A binder for this site on the hydroxymethylpyrimidine pyrophosphatase of Propionibacteriaceae faced a mixed chemical problem. Small nonpolar side chains and a tryptophan lay among arginines and carboxylates, spread over helices, strand and loop. Covering nonpolar surface generally helps proteins associate, but taking water away from a charged group is costly unless a new partner replaces it.

The target sequence: MNDVLVSDLDGTVVFRDGVRHADRAALQRWHDAGNTLVLDTGKSIDAVRRVWHDEGLLLPDYVIAFTGGVITDAALRPLVEHSHDPGTLAQVADVLDDEQVALYASDIERDYEVFNHVGRTSTILPTFKPASLQWLSTRRLFGIPVFVPQQPDQVRIAAELGRVLASCAAVHRNQDFIDIVPAGATKGSALRELVDHVLPAHGRVITLGDSWNDLSMHEQADLSVTLRSAPREVIDQCDMAVDSAAELIERLLGGSAEPNQAETIPR

The starting minibinder: SAFVDRFKNDPAFRDAVARAMEQDLRSRGLSEEKARAAADYYVEQAAKGGMSALFNYFSDAGSSDYLQKIRQRAEHLLDQQARQ

The structures and binding effects described here were predicted, not measured, and may be mistaken. Each design was made from the running best, initially the starting minibinder. The binder had 84 residues, so all higher residue numbers below belong to the target.

## Design 1: D40S/N56Q/S64K/R73Q

D40S/N56Q/S64K/R73Q was predicted to bind more tightly than the start and became the running best. In binder helix 4, N56 had hydrogen-bonded to target H172; the longer Q56 bonded to N213 and the backbone of R173. Loop residue 64 left W212 for the S229 backbone, S40 grazed R163, and position 73 stayed out of contact. Glutamine's reach may have helped, but four changes and a shifted pose left the credit unassigned.

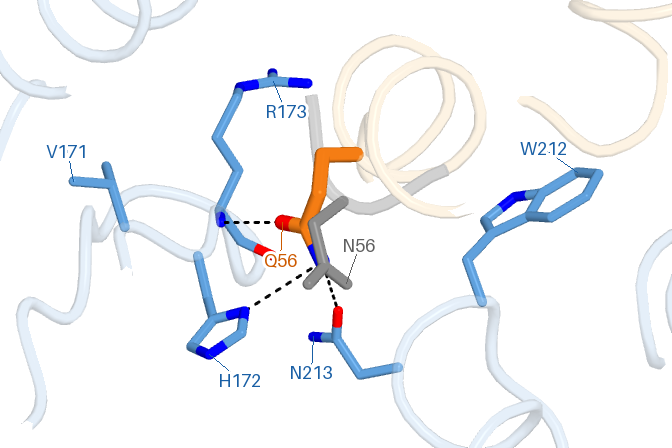
N56Q beside target H172, R173, W212 and N213, with the old side chain gray, the new one orange and target residues blue. The close-ups each come from a single predicted structure, whose polar contacts are dashed; only those that persist from model to model count as bonds in the text.

## Design 2: A53L

A53L was predicted to boost binding greatly and was carried forward. A53, in helix 4, had made no lasting contact, whereas leucine lay against target R173. Arginine offers a hydrocarbon stem as well as a charge, and covering it plausibly explained the gain. Nearby, binder F55 and Q56 gained packing contacts, although some backbone hydrogen bonds disappeared.

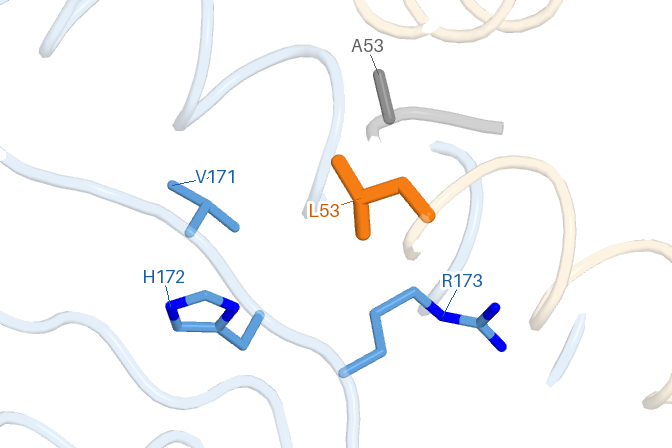
A53L with target V171, H172 and R173.

## Design 3: A37E/F55K/S59Y/L67R

A37E/F55K/S59Y/L67R came out far behind in the prediction and was discarded. F55 had rested against target W212 and E233; lysine kept only W212. In helix 3, E37 brought a negative charge close to target E160. Y59 traded a hydrogen bond to W212 for packing against W212 and P231, while position 67 still only brushed E233. Losing the aromatic ring and adding repulsion were both plausible costs.

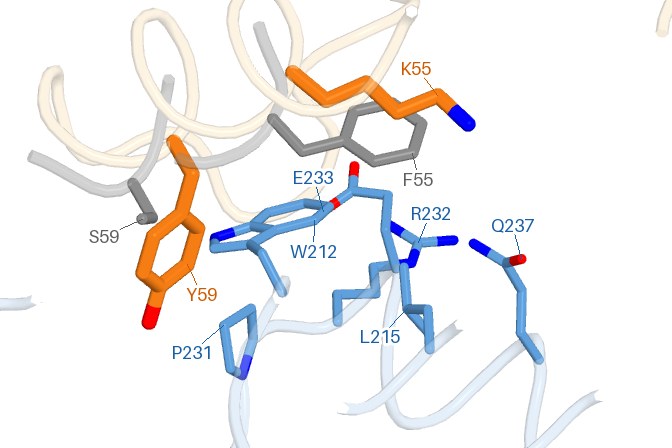
F55K/S59Y near target W212, P231 and E233.

## Design 4: S1E/A37L/K64E/L67I

S1E/A37L/K64E/L67I was predicted to weaken binding, so the running best stood. K64 had skimmed target R228, A230, P231 and R232, but glutamate grazed only R232. The binder's first residue lost its faint contact with E233, while L37 and I67 behaved like their predecessors. Elsewhere, binder S40 gained a hydrogen bond and D60 lost one. These small differences offered no clear cause.

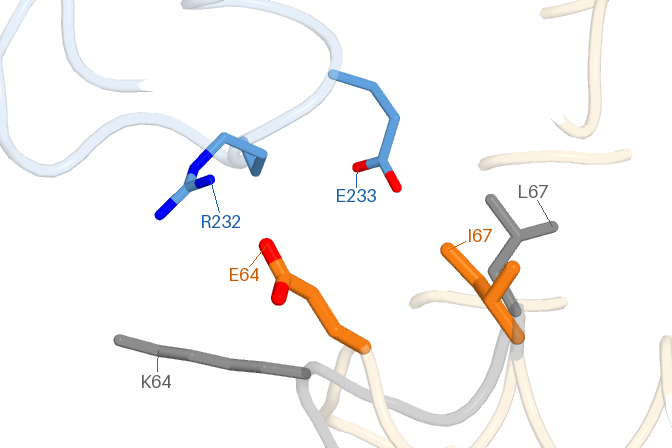
K64E/L67I beside target R232 and E233, with the old binder laid onto the new pose.

## Design 5: L67R

L67R alone left predicted binding about the same and was not kept. In helix 5, leucine had scarcely reached target E233, while arginine formed a salt bridge with it. However, R67 also approached the positive R232, and binder S59 lost its hydrogen bond to W212, so gains and costs may have cancelled. This suggested that the setback in design 3 involved its other changes.

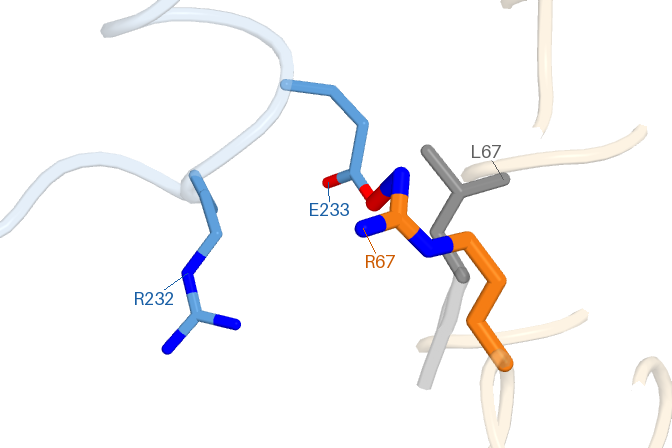
L67R with target R232 and E233.

## Design 6: Y41W

With Y41W, the binder was predicted to bind more weakly, and tyrosine stayed. From helix 3, Y41 had covered target A159, G162 and R163. Tryptophan reached A158 and V171 as well, while binder S59 and D60 lost hydrogen bonds. The larger ring may have altered how the binder sat; touching more residues did not guarantee a better fit.

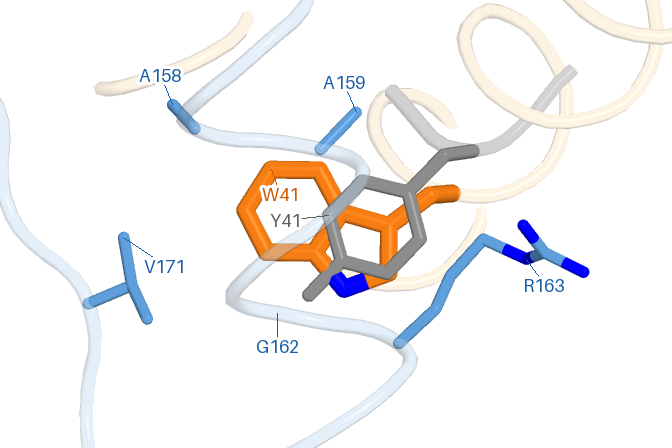
Y41W against target A158, A159, G162, R163 and V171.

## Design 7: S59E/Y66R

S59E/Y66R was predicted to strengthen binding and became the running best. At the end of helix 4, serine's hydrogen bond to target W212 gave way to glutamate lying against W212 and P231. In helix 5, R66 grazed Q151, where tyrosine had had no steady partner, and binder D60 lost its hydrogen bond to Q151. Glutamate's extra length may have covered useful surface, but neither change was tested alone.

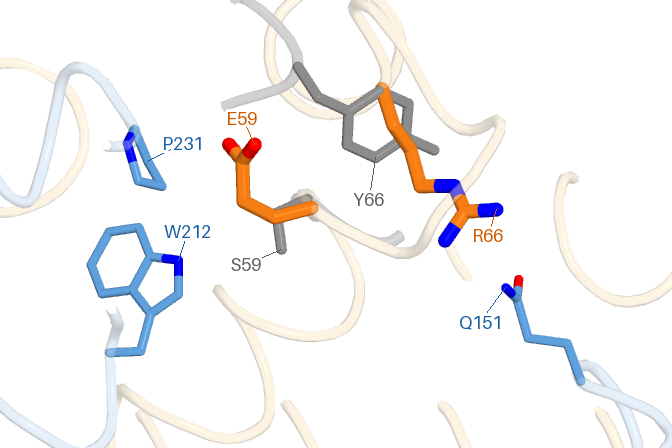
S59E/Y66R with target Q151, W212 and P231.

## Design 8: K34Q/A38V/F55H/Q56W

K34Q/A38V/F55H/Q56W was predicted to diminish binding sharply and was dropped. The binder could not be placed reliably, leaving only the old contacts as clues. K34 and A38 had faced the target helix around R156, F55 had met W212 and E233, and Q56 had touched W212 while bonding to the R173 backbone. A bulky tryptophan and a more polar ring beside it may have disrupted that arrangement.

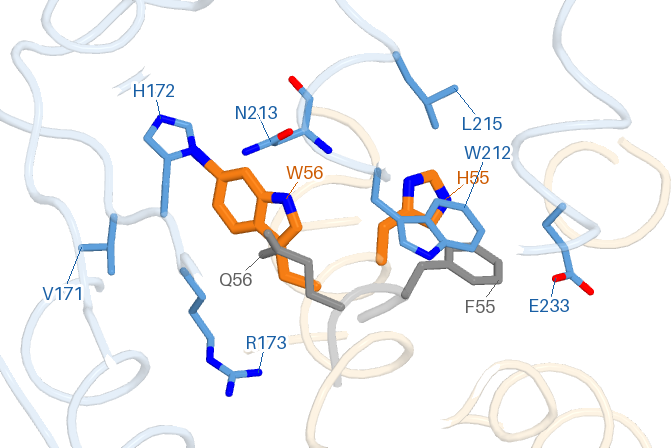
F55H/Q56W near target H172, R173, W212 and E233.

## Design 9: A2R/L30V/Y42L/D60K

The prediction put A2R/L30V/Y42L/D60K far behind the running best, and it was set aside. No trustworthy pose emerged. Previously, A2 had lacked a steady contact, L30 had touched target P152 and R156, Y42 had hydrogen-bonded to the V155 backbone, and loop residue D60 had formed a salt bridge with R173. Leucine lacks tyrosine's hydroxyl, and lysine would set like charges together; either could have contributed.

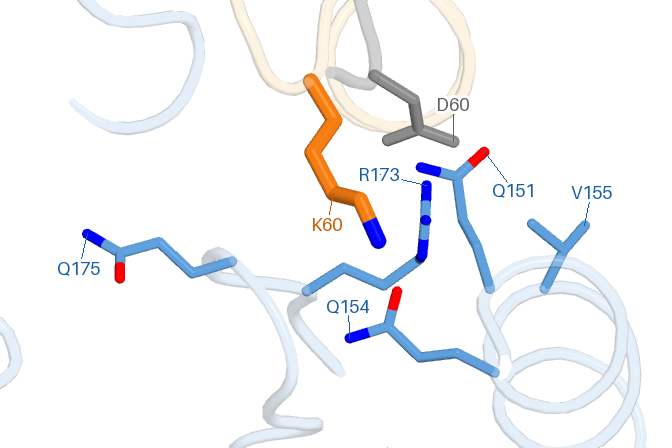
D60K laid onto the earlier design's pose, near target Q151, V155 and R173.

## Design 10: F3L/R28K/Y57F/A61S

F3L/R28K/Y57F/A61S was predicted to bind more weakly and went no further. The conservative K28 and F57 retained their contacts with target P152 and V155, respectively, and L3 newly brushed E233. In the loop after helix 4, A61's backbone hydrogen bond to Q151 vanished with serine. That loss may have mattered, but binder R71 gained a salt bridge to E233, so the contacts gave a mixed account.

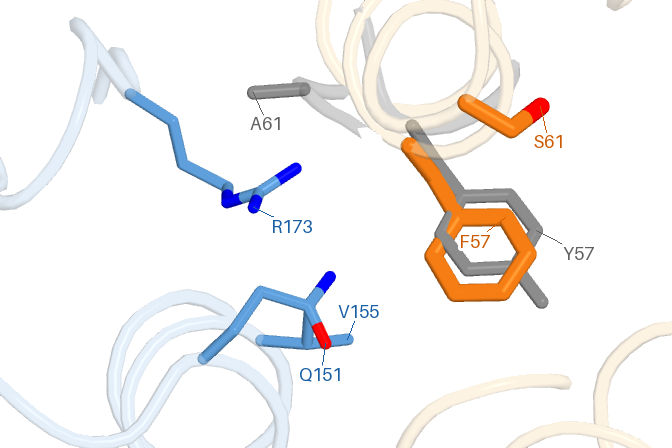
Y57F/A61S with target Q151, V155 and R173.

## Design 11: F55P/Q56G/E59A/D60E

F55P/Q56G/E59A/D60E was predicted to weaken binding severely and was rejected. Its position on the target was uncertain. Between them, the original residues had engaged target Q151, R173, W212, P231 and E233. Proline interrupts helical hydrogen bonding and glycine loosens a backbone, so the changes may have destabilized helix 4 as well as stripping its contact surface.

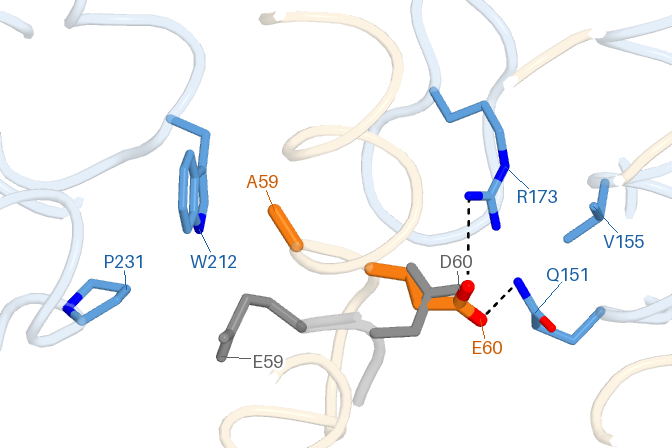
E59A/D60E near target Q151, R173, W212 and P231.

## Design 12: L53E/F55N

L53E/F55N came out far behind in the prediction, and neither change was kept. L53's packing against target R173 was replaced by a hydrogen bond to H172; despite its charge, glutamate made no salt bridge with the arginine. N55 kept W212 but lost E233. Together with design 2, this suggested that this stretch of helix 4 benefited from nonpolar side chains.

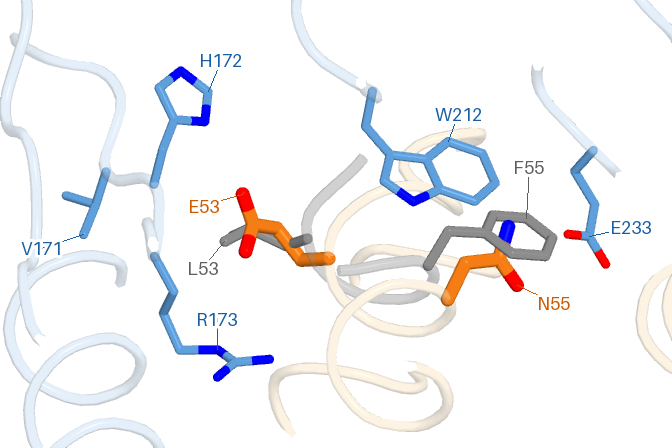
L53E/F55N with target H172, R173, W212 and E233.

## Design 13: Q23E

Q23E made no appreciable difference to predicted binding, and the running best stood. Neither glutamine nor glutamate at this helix 2 position contacted the target steadily, so the added charge presumably faced solvent.

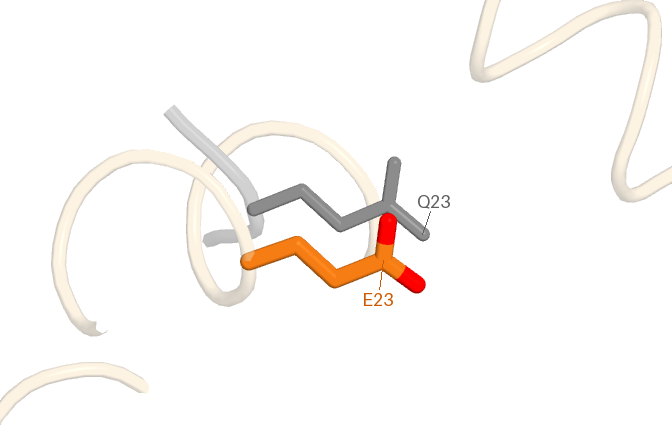
Q23E, with no target residue close enough to be drawn.

## Design 14: Y42Q/S52V

Y42Q/S52V was predicted to bind much more weakly and was discarded. In helix 3, Y42 had covered target V155 and A159 and hydrogen-bonded to the V155 backbone; glutamine merely grazed V155. Position 52 touched W212 as either serine or valine. Losing tyrosine's combination of ring and hydroxyl therefore seemed the likelier cause, although it was not isolated.

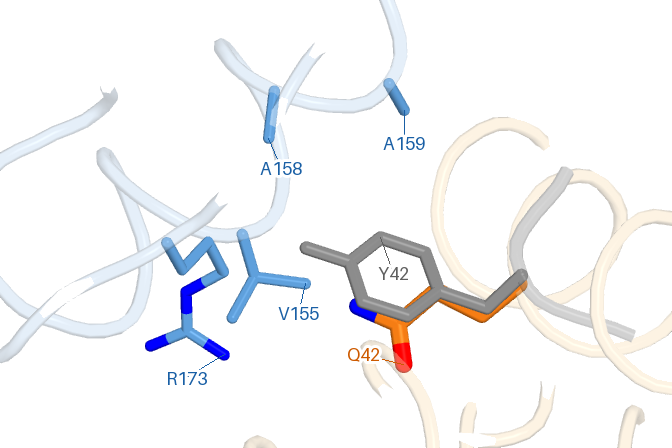
Y42Q beside target V155, A158, A159 and R173.

## Design 15: S1Y/Y41F/Y42W/E59V

S1Y/Y41F/Y42W/E59V was predicted to diminish binding greatly and was not adopted. F41 lost target R163, and W42 kept the backbone hydrogen bond but rested against A158 instead of V155 and A159. V59 exchanged P231 for R173, while binder L53 lost its hold on that arginine. Y1 settled against D236 and Q237, but such gains apparently could not offset the rearranged center of the interface.

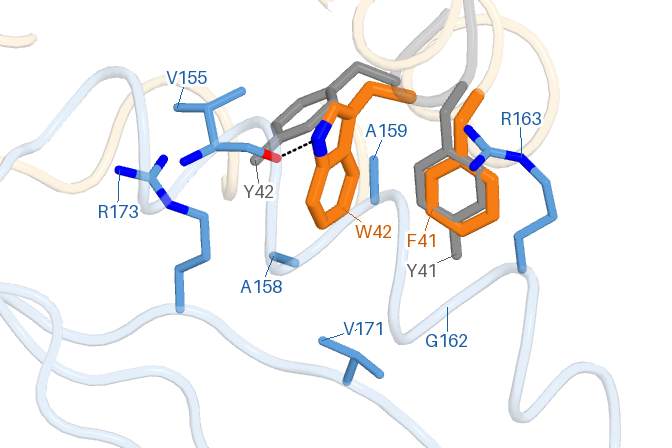
Y41F/Y42W with target V155, A158, A159, G162 and R163.

## Design 16: D60E

D60E came out behind in the prediction, so aspartate stayed. Both acids formed the salt bridge with target R173, and glutamate hydrogen-bonded to Q151 where aspartate had simply leaned against it. The contacts did not explain the loss. Perhaps the extra methylene made the side chain costlier to hold in place.

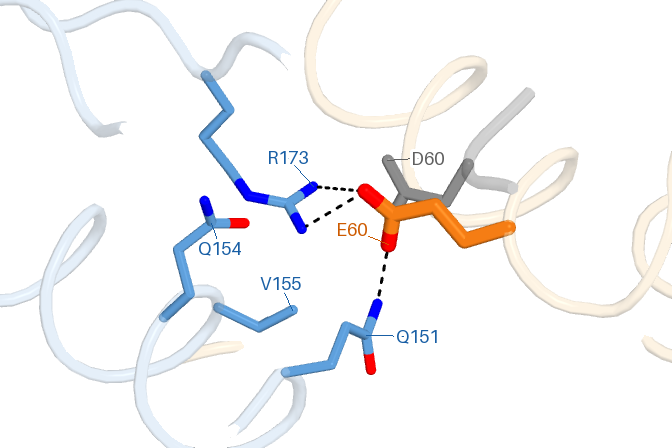
D60E near target Q151, Q154, V155 and R173.

## Design 17: F55V/Y57V

F55V/Y57V was predicted to weaken binding greatly and was dropped. V55 still met target W212 but no longer E233, and V57 only skimmed V155 and R173, where tyrosine had sat against V155. Binder L53 also lost its packing with R173, and Q56 its bond to that residue's backbone. Valine is short and less suited to helices, so both reach and helix 4 geometry may have suffered.

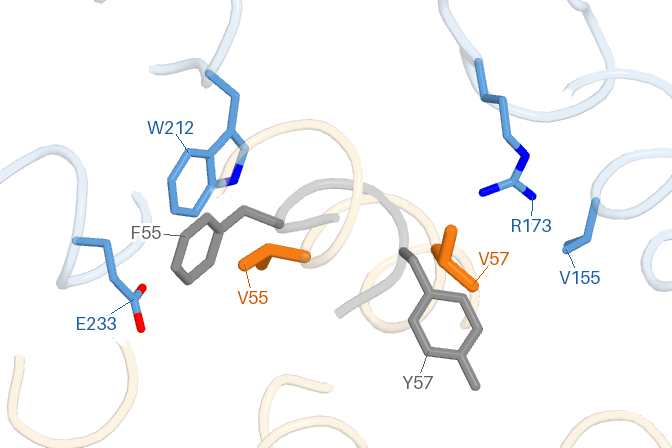
F55V/Y57V with target V155, R173, W212 and E233.

## What the predictions favored

The overall best was design 7, which carried D40S/A53L/N56Q/S59E/S64K/Y66R/R73Q. It was predicted to bind far more tightly than the start, with a confidently modelled interface.

Its sequence: SAFVDRFKNDPAFRDAVARAMEQDLRSRGLSEEKARAAASYYVEQAAKGGMSLLFQYFEDAGSKDRLQKIRQQAEHLLDQQARQ

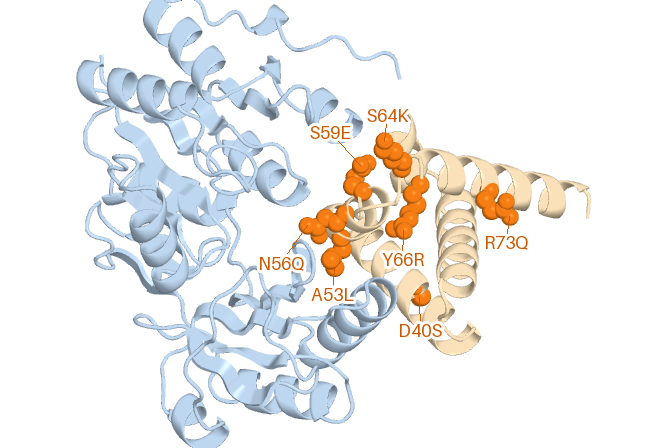
The whole final complex, with the target pale blue, the binder pale orange and side chains that differ from the start as orange spheres.

The predictions favored a binder whose helix 4 covered target R173 and W212. The clearest evidence was for leucine at binder position 53, against R173. The best design also had glutamine at 56 for the R173 backbone, aromatic rings at 55 and 57 for W212 and V155, and glutamate at 59 along W212 and P231, although these were tested only in combinations. In the following loop, aspartate at 60 was preferred to glutamate as the salt-bridge partner of R173.

On binder helix 3, the predictions favored tyrosines at 41 and 42, lying over the target helix from V155 to R163, with Y42 also bonding to its backbone. They disfavored tryptophan at 41, and combinations that replaced Y42, made 53 or 55 polar, shrank the rings at 55 and 57, reversed the charge at 60 or put helix breakers in helix 4. Extra charge at 23 or 67 brought no predicted benefit, even where it made a new salt bridge.